A binder to this site on the head-tail joining protein from Gorganvirus faces a problem of mixed chemistry. Greasy leucine and methionine side chains lie among acids, threonines and a glutamine, and covering the nonpolar patches risks stripping water from polar groups that then need new partners.

Target sequence: MSRKLSVLNGVTKAIAKTGELLTITRTTTVSDPDKPTLPGQTVVKSFDAMGYIYPKTFWDAGNSQVVSITMVIIDSTQCEFVTQPGDVITDGRGQSFKLLEAQHPRLEGDDMVYIHQVASV

Starting nanobody (VHH): DVQLQASGGGSVQAGGSLRLSCVASQNLSSKYLLGWYRQVPGSQRERVALIYGSPTRYAGSVEGRFTISRDNAKNSIYLQMNNLKPEDSAVYYCRAFYGKSYWGQGTQVTVSS

This is the structural model for those sequences.
Amino acid sequence: MSRKLSVLNGVTKAIAKTGELLTITRTTTVSDPDKPTLPGQTVVKSFDAMGYIYPKTFWDAGNSQVVSITMVIIDSTQCEFVTQPGDVITDGRGQSFKLLEAQHPRLEGDDMVYIHQVASV
Amino acid sequence: DVQLQASGGGSVQAGGSLRLSCVASQNLSSKYLLGWYRQVPGSQRERVALIYGSPTRYAGSVEGRFTISRDNAKNSIYLQMNNLKPEDSAVYYCRAFYGKSYWGQGTQVTVSS
């Protein structure tokens, strides 16, 4: 087993051990192109997947300061679609977070996890 | 490919109990997100209960009354349904998900008032 695969397997096992079941929801508006003046129809898709919400700090050299942001890491094998900015995750307590900037590390051509910065809704 | 066989449905009076079983054709490893869903004719299939390793999640309408569990040695998942209500009448389907969904054929639950 390569070192990259071993590390990513470790991350997935950590999500299984320390994470929680999250509900991921995507809301889209679908319009009839032949009737552009009518209001669009709302479509909601959702699924559940294991994930882990955590803080991340980094040095922002442009502003000479430490920045703290909230991140989520999600087990991609449990996702019915690839997560994207604008999707909403809801934890078991009912707290919601909007997915922001995505970082999907690939290993041998496959996404093992989906990683996003998040903002409280 | 995983094949799932659901069983244990039947007719009961309100307040009764049933236990659903779902047997997989192969070992259900810890990687599968497992669950029970239900559907009445003309409606979308709705999520009832999920299990992934130890964590579980339930629909609000069944929380406290239904319990999902798994037995890895028997390649099985279960749904214990207590204090059944007429609103619980539906076809119940088991599901295993890992990159792809695998569904059981369903088992009918009918709760009479």

All structures and binding effects here are computational predictions, with no experiment behind them. Residues are numbered sequentially along each chain, not by an antibody scheme. Every replacement is in the binder, and each mutant is compared with the parent, the best design up to that point.

## Y98N

What happens when Y98N puts a small amide in CDR3?

Result: The mutant is predicted to bind more weakly. The parent's Y98 rests against target T77, while the mutant cannot be placed with confidence. Asparagine may offer too little surface at this position.

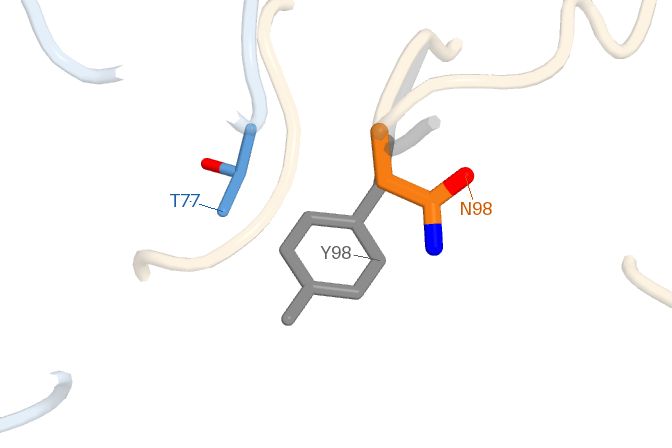
Y98N beside target T77, with the old side chain gray, the new one orange and target residues blue. Dashes in these pictures mark polar contacts in a single prediction; the text goes by what most predictions agree on, which may be fewer bonds.

## L33G and Y52N

How do L33G in CDR1 and Y52N in CDR2 fare together?

Result: The pair underperforms in silico. Binder L33 grazes target L21 and D48, and Y52 lies against target A16, M50 and Q78, hydrogen-bonding to the last. The mutant has no reliable pose, and neither replacement can be blamed separately.

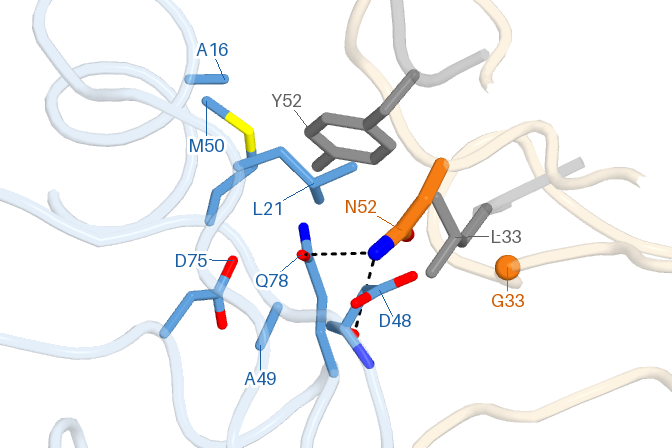
L33G and Y52N near target A16, L21, D48, M50 and Q78.

## F97A

What does F97A do in CDR3?

Result: It is computed to be unfavorable. The phenyl ring spreads over target Q78, C79 and E80, and without it the binding mode is uncertain. A methyl group probably cannot cover that stretch.

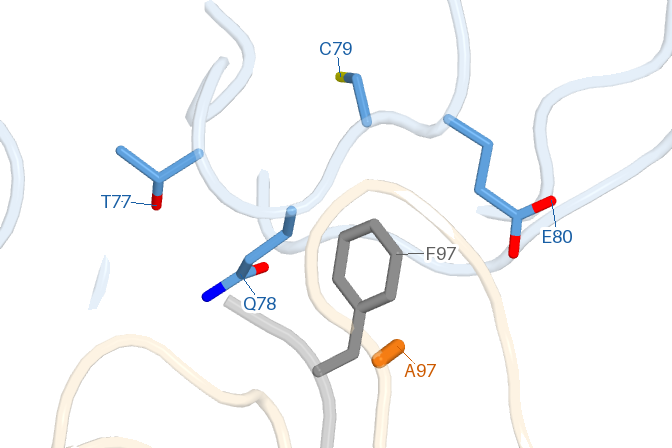
F97A beside target T77, Q78, C79 and E80.

## Y52A

What is the effect of Y52A by itself?

Result: The mutant is predicted to bind more tightly and becomes the parent. Alanine gives up target A16 and Q78, keeps M50 and reaches L21. Binder L33 now meets target D48 and F97 meets target T77, although R57 loses its hydrogen bond to the target's D91 backbone. Removing the ring may let the surfaces settle closer.

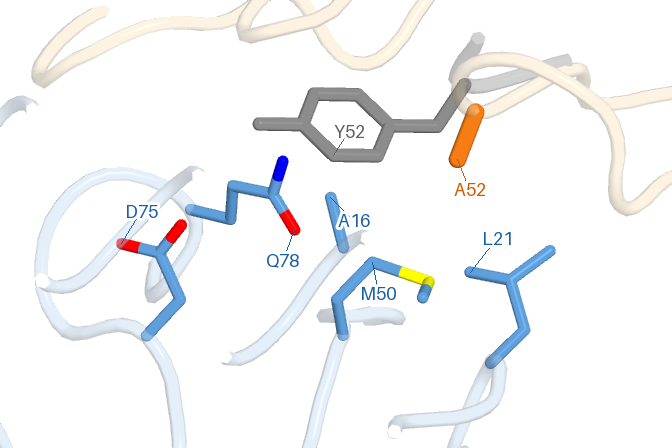
Y52A near target A16, L21, M50 and Q78.

## L50R

How does L50R in CDR2 fare opposite an acid?

Result: It is predicted to be strongly deleterious. Leucine leans on target D48, but the arginine mutant finds no dependable pose. Despite the complementary charge, arginine may be too long, or too near the binder's R47 and R57.

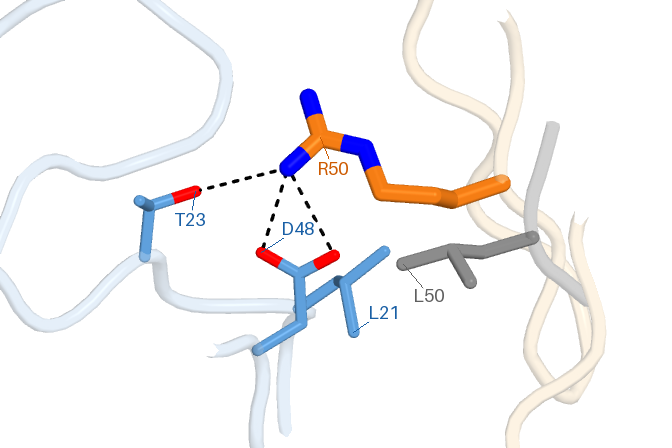
L50R near target L21, T23 and D48.

## L50N

And L50N at the same position?

Result: This mutant outperforms in silico and is carried forward. Asparagine hydrogen-bonds to target D48, plausibly suiting a carboxylate better than leucine does. Binder L33 gains target L21, and R47 bonds to target T23. In exchange, F97 leaves target T77, and R57 drops its bond to the target's L21 backbone and its salt bridge with D48, which it now simply touches.

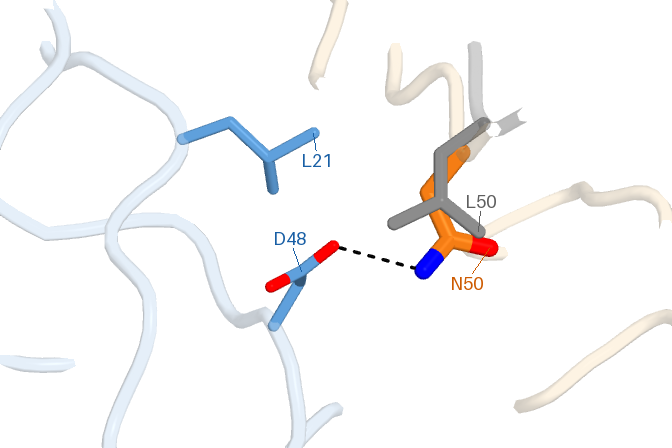
L50N near target L21 and D48.

## Y98F

What follows when Y98F removes a hydroxyl?

Result: The replacement is predicted to be neutral, so tyrosine stays. Either ring sits against target T77, suggesting that the hydroxyl adds little.

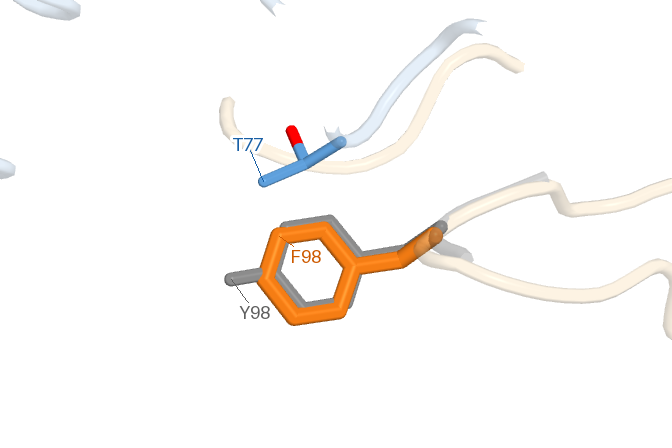
Y98F beside target T77.

## L33N

How does L33N affect the CDR1 contact?

Result: The mutant is far inferior by the score. Leucine's packing against target L21, D48 and Q78 gives way to a hydrogen bond with the D48 backbone. Binder K31 gains a bond to target N9, while R47 loses its bond to target T23 and its packing on D48. The new polar contacts apparently cannot repay the lost nonpolar cover.

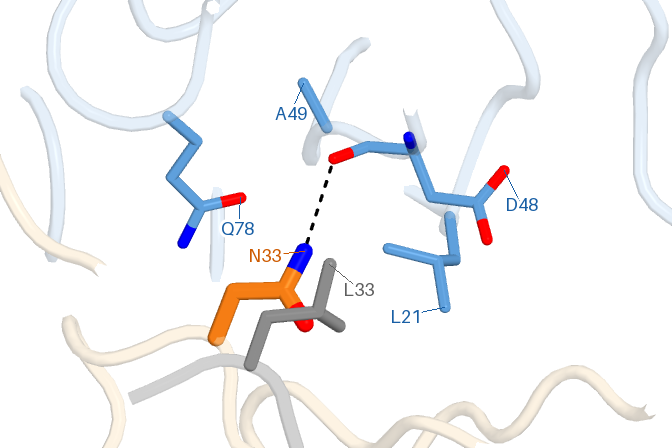
L33N near target L21, D48, A49 and Q78.

## N50Y

What comes of N50Y, a ring in place of the amide?

Result: Binding is predicted to be much weaker. The parent's N50 hydrogen-bonds to target D48, whereas the mutant has no trustworthy placement. As with arginine, bulk is a likely problem.

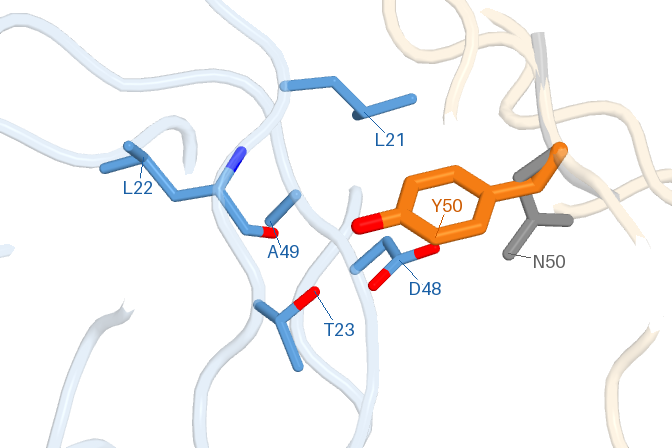
N50Y, overlaid on the parent's pose, near target L21, T23 and D48.

## L33Q and R57Y

What happens with L33Q in CDR1 plus R57Y in CDR2?

Result: The combination is computed to be highly unfavorable. In the parent, L33 covers target L21, D48 and Q78, while R57 touches target L21 and D48 and hydrogen-bonds to T23 and the D91 backbone. The mutant's pose is unresolved, and either replacement could be responsible.

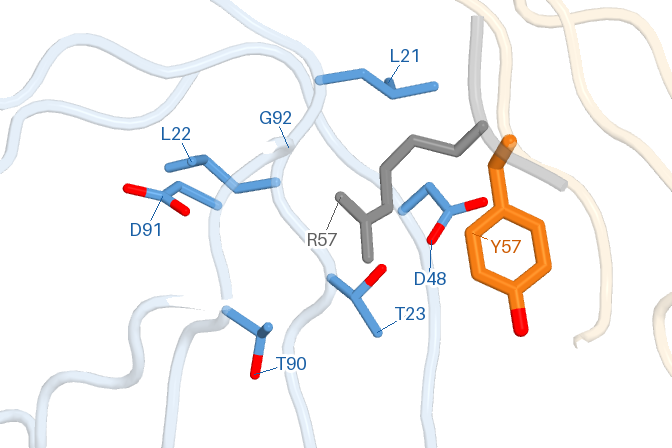
R57Y near target L21, T23, D48 and D91.

## R57I

How does R57I do on its own?

Result: It underperforms by a wide margin in silico, with no convincing pose. Isoleucine keeps some of arginine's nonpolar character, but its side chain cannot hydrogen-bond to target T23 or the D91 backbone, which may account for the loss.

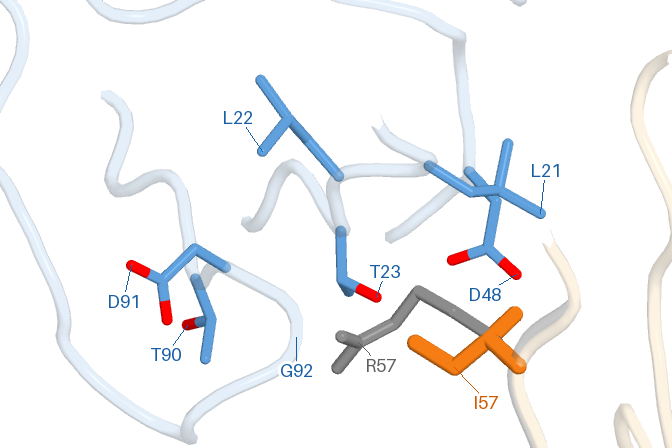
R57I, overlaid on the parent's pose, near target L21, T23, D48 and D91.

## P55K and G99Y

What do P55K in CDR2 and G99Y in CDR3 do together?

Result: The mutant is superior by the score and becomes the parent. Lysine keeps proline's contact with target M50 and adds a hydrogen bond to the G19 backbone. Tyrosine retains glycine's backbone bond to target T77 and also packs against that residue. Binder A52 gains contact with target L21, L33 leaves target D48, and R47 loses its T23 bond and D48 packing. The credit cannot be divided between the replacements.

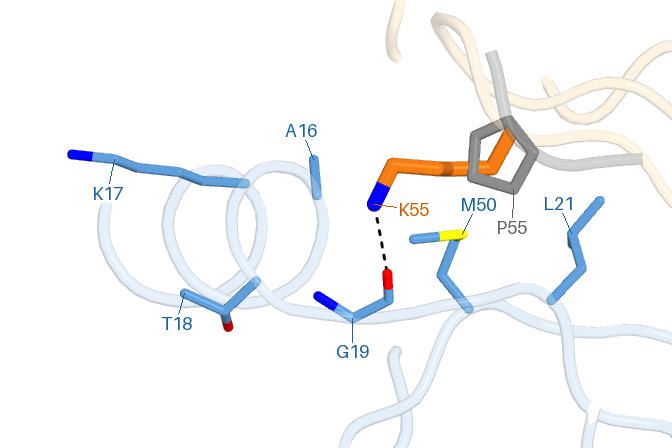
P55K near target A16, G19, L21 and M50.

## L33A

What is the effect of shortening a side chain with L33A?

Result: The mutant is predicted to bind far more weakly. Alanine still touches target Q78 but no longer reaches L21, and binder A52 loses L21 too. Leucine's length seems necessary to cover this nonpolar spot.

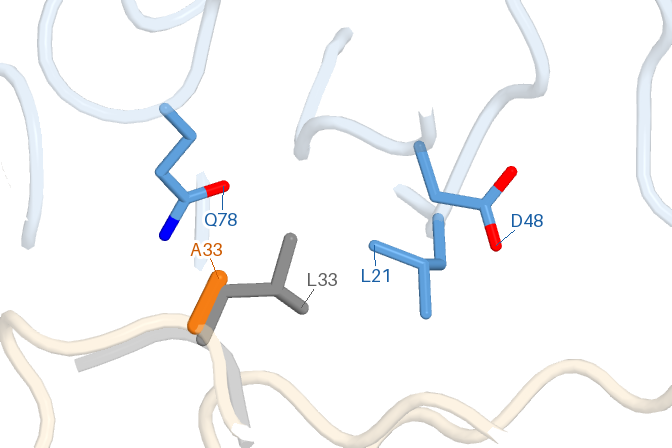
L33A near target L21, D48 and Q78.

## R57E

What happens when R57E reverses a charge?

Result: The replacement is predicted to be deleterious. Glutamate still lies against target L21, and binder L33 regains target D48, but the bonds to target T23 and the D91 backbone disappear. As with isoleucine, the missing hydrogen-bond donors are a plausible cause.

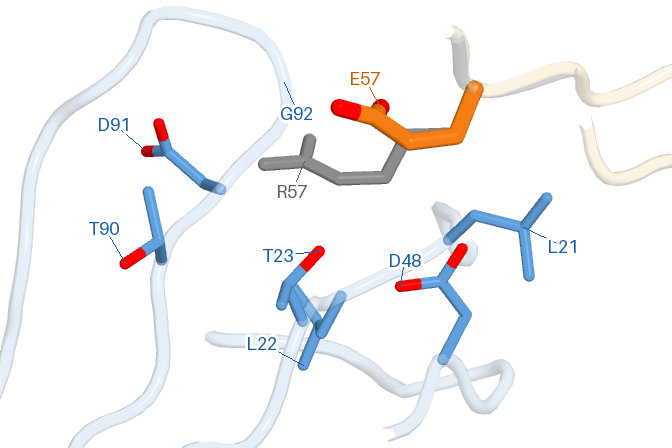
R57E near target L21, T23, D48 and D91.

## L33F and F97Y

How do the larger side chains of L33F and F97Y fare?

Result: The mutant is markedly inferior by the score. The parent's L33 contacts target L21 and Q78, and F97 spans target T77 through E80. No credible pose emerges for the mutant, so crowding at either position is only a guess.

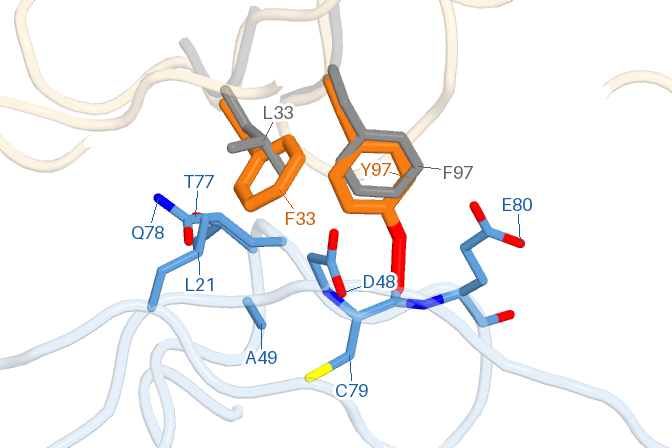
L33F and F97Y near target L21, D48 and T77 through E80.

## I51L

What does I51L change in CDR2?

Result: It is computed to make no appreciable difference, and isoleucine is kept. Both isomers merely brush target L21, so their branching probably matters little.

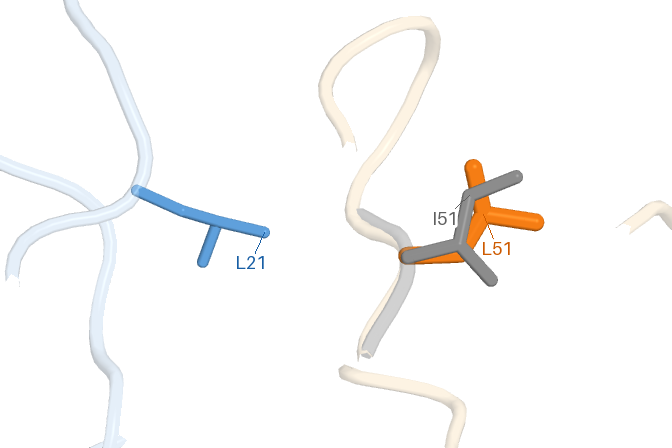
I51L beside target L21.

## L33K and N50D

What comes of introducing charges with L33K and N50D?

Result: The pair is predicted to be severely deleterious, and the pose is uncertain. Lysine puts a charge where leucine covers target L21 and Q78, and aspartate puts an acid where asparagine bonds to target D48. Either mismatch could explain the outcome.

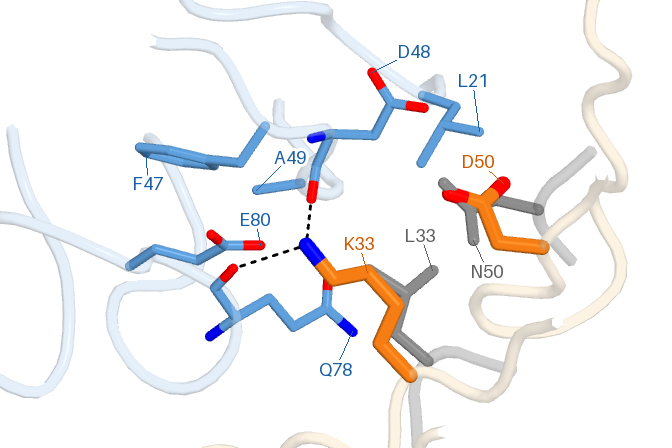
L33K and N50D near target L21, D48, Q78 and E80.

## Y98W

How does the larger ring of Y98W perform?

Result: It ties with the parent in silico and is not adopted. Tryptophan only skims target T77, where tyrosine packs. That contact alone therefore does not explain why the aromatic residues do equally well and asparagine does worse.

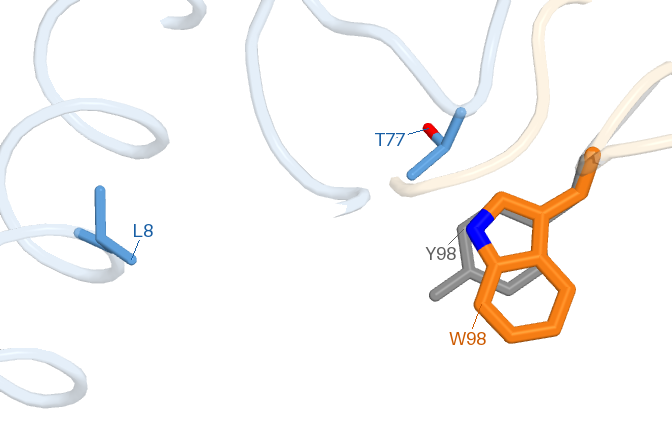
Y98W near target L8 and T77.

## N50Y and I51L

What happens when N50Y accompanies I51L?

Result: The mutant is predicted to bind much more weakly. Tyrosine presses on target D48 without asparagine's hydrogen bond, and L51 makes no lasting contact. Binder L33 loses target L21 and Q78, and A52 loses L21. Given the single mutants, tyrosine is the likely cause, perhaps by propping the surfaces apart.

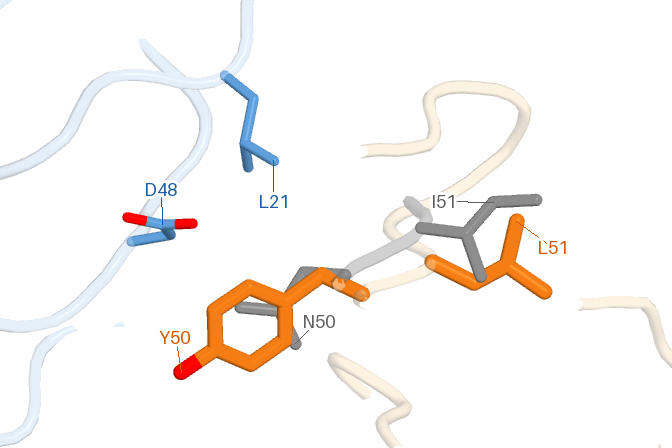
N50Y and I51L near target L21 and D48.

## What this target wants

The best design carries L50N, Y52A, P55K and G99Y. It has a confidently modelled interface and is predicted to bind far more tightly than the starting nanobody.

Final sequence: DVQLQASGGGSVQAGGSLRLSCVASQNLSSKYLLGWYRQVPGSQRERVANIAGSKTRYAGSVEGRFTISRDNAKNSIYLQMNNLKPEDSAVYYCRAFYYKSYWGQGTQVTVSS

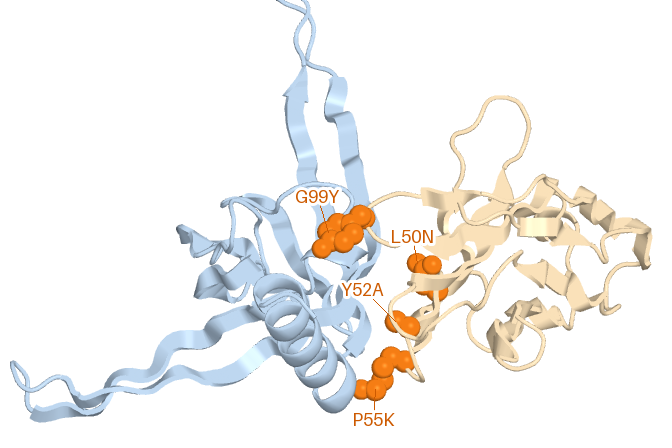
The final complex, with the target pale blue, the binder pale orange and side chains that differ from the start as orange spheres.

The predictions favor compact nonpolar cover of target L21 and M50, from leucine at binder position 33 and alanine at 52. They favor hydrogen-bond donors nearby: a small amide at 50 for target D48, and arginine at 57 for target T23 and the D91 backbone. Binder R47 and R95 form salt bridges with target D48 and E80, though neither is varied here.

Along target T77 to E80, the predictions favor phenylalanine at binder position 97 and an aromatic ring at 98. Lysine at 55 and tyrosine at 99 are supported only as a pair, and position 51 accepts isoleucine or leucine. The changes to avoid are bulk at 50, a shorter or polar side chain at 33, loss of arginine's donors at 57, and small side chains at 97 or 98.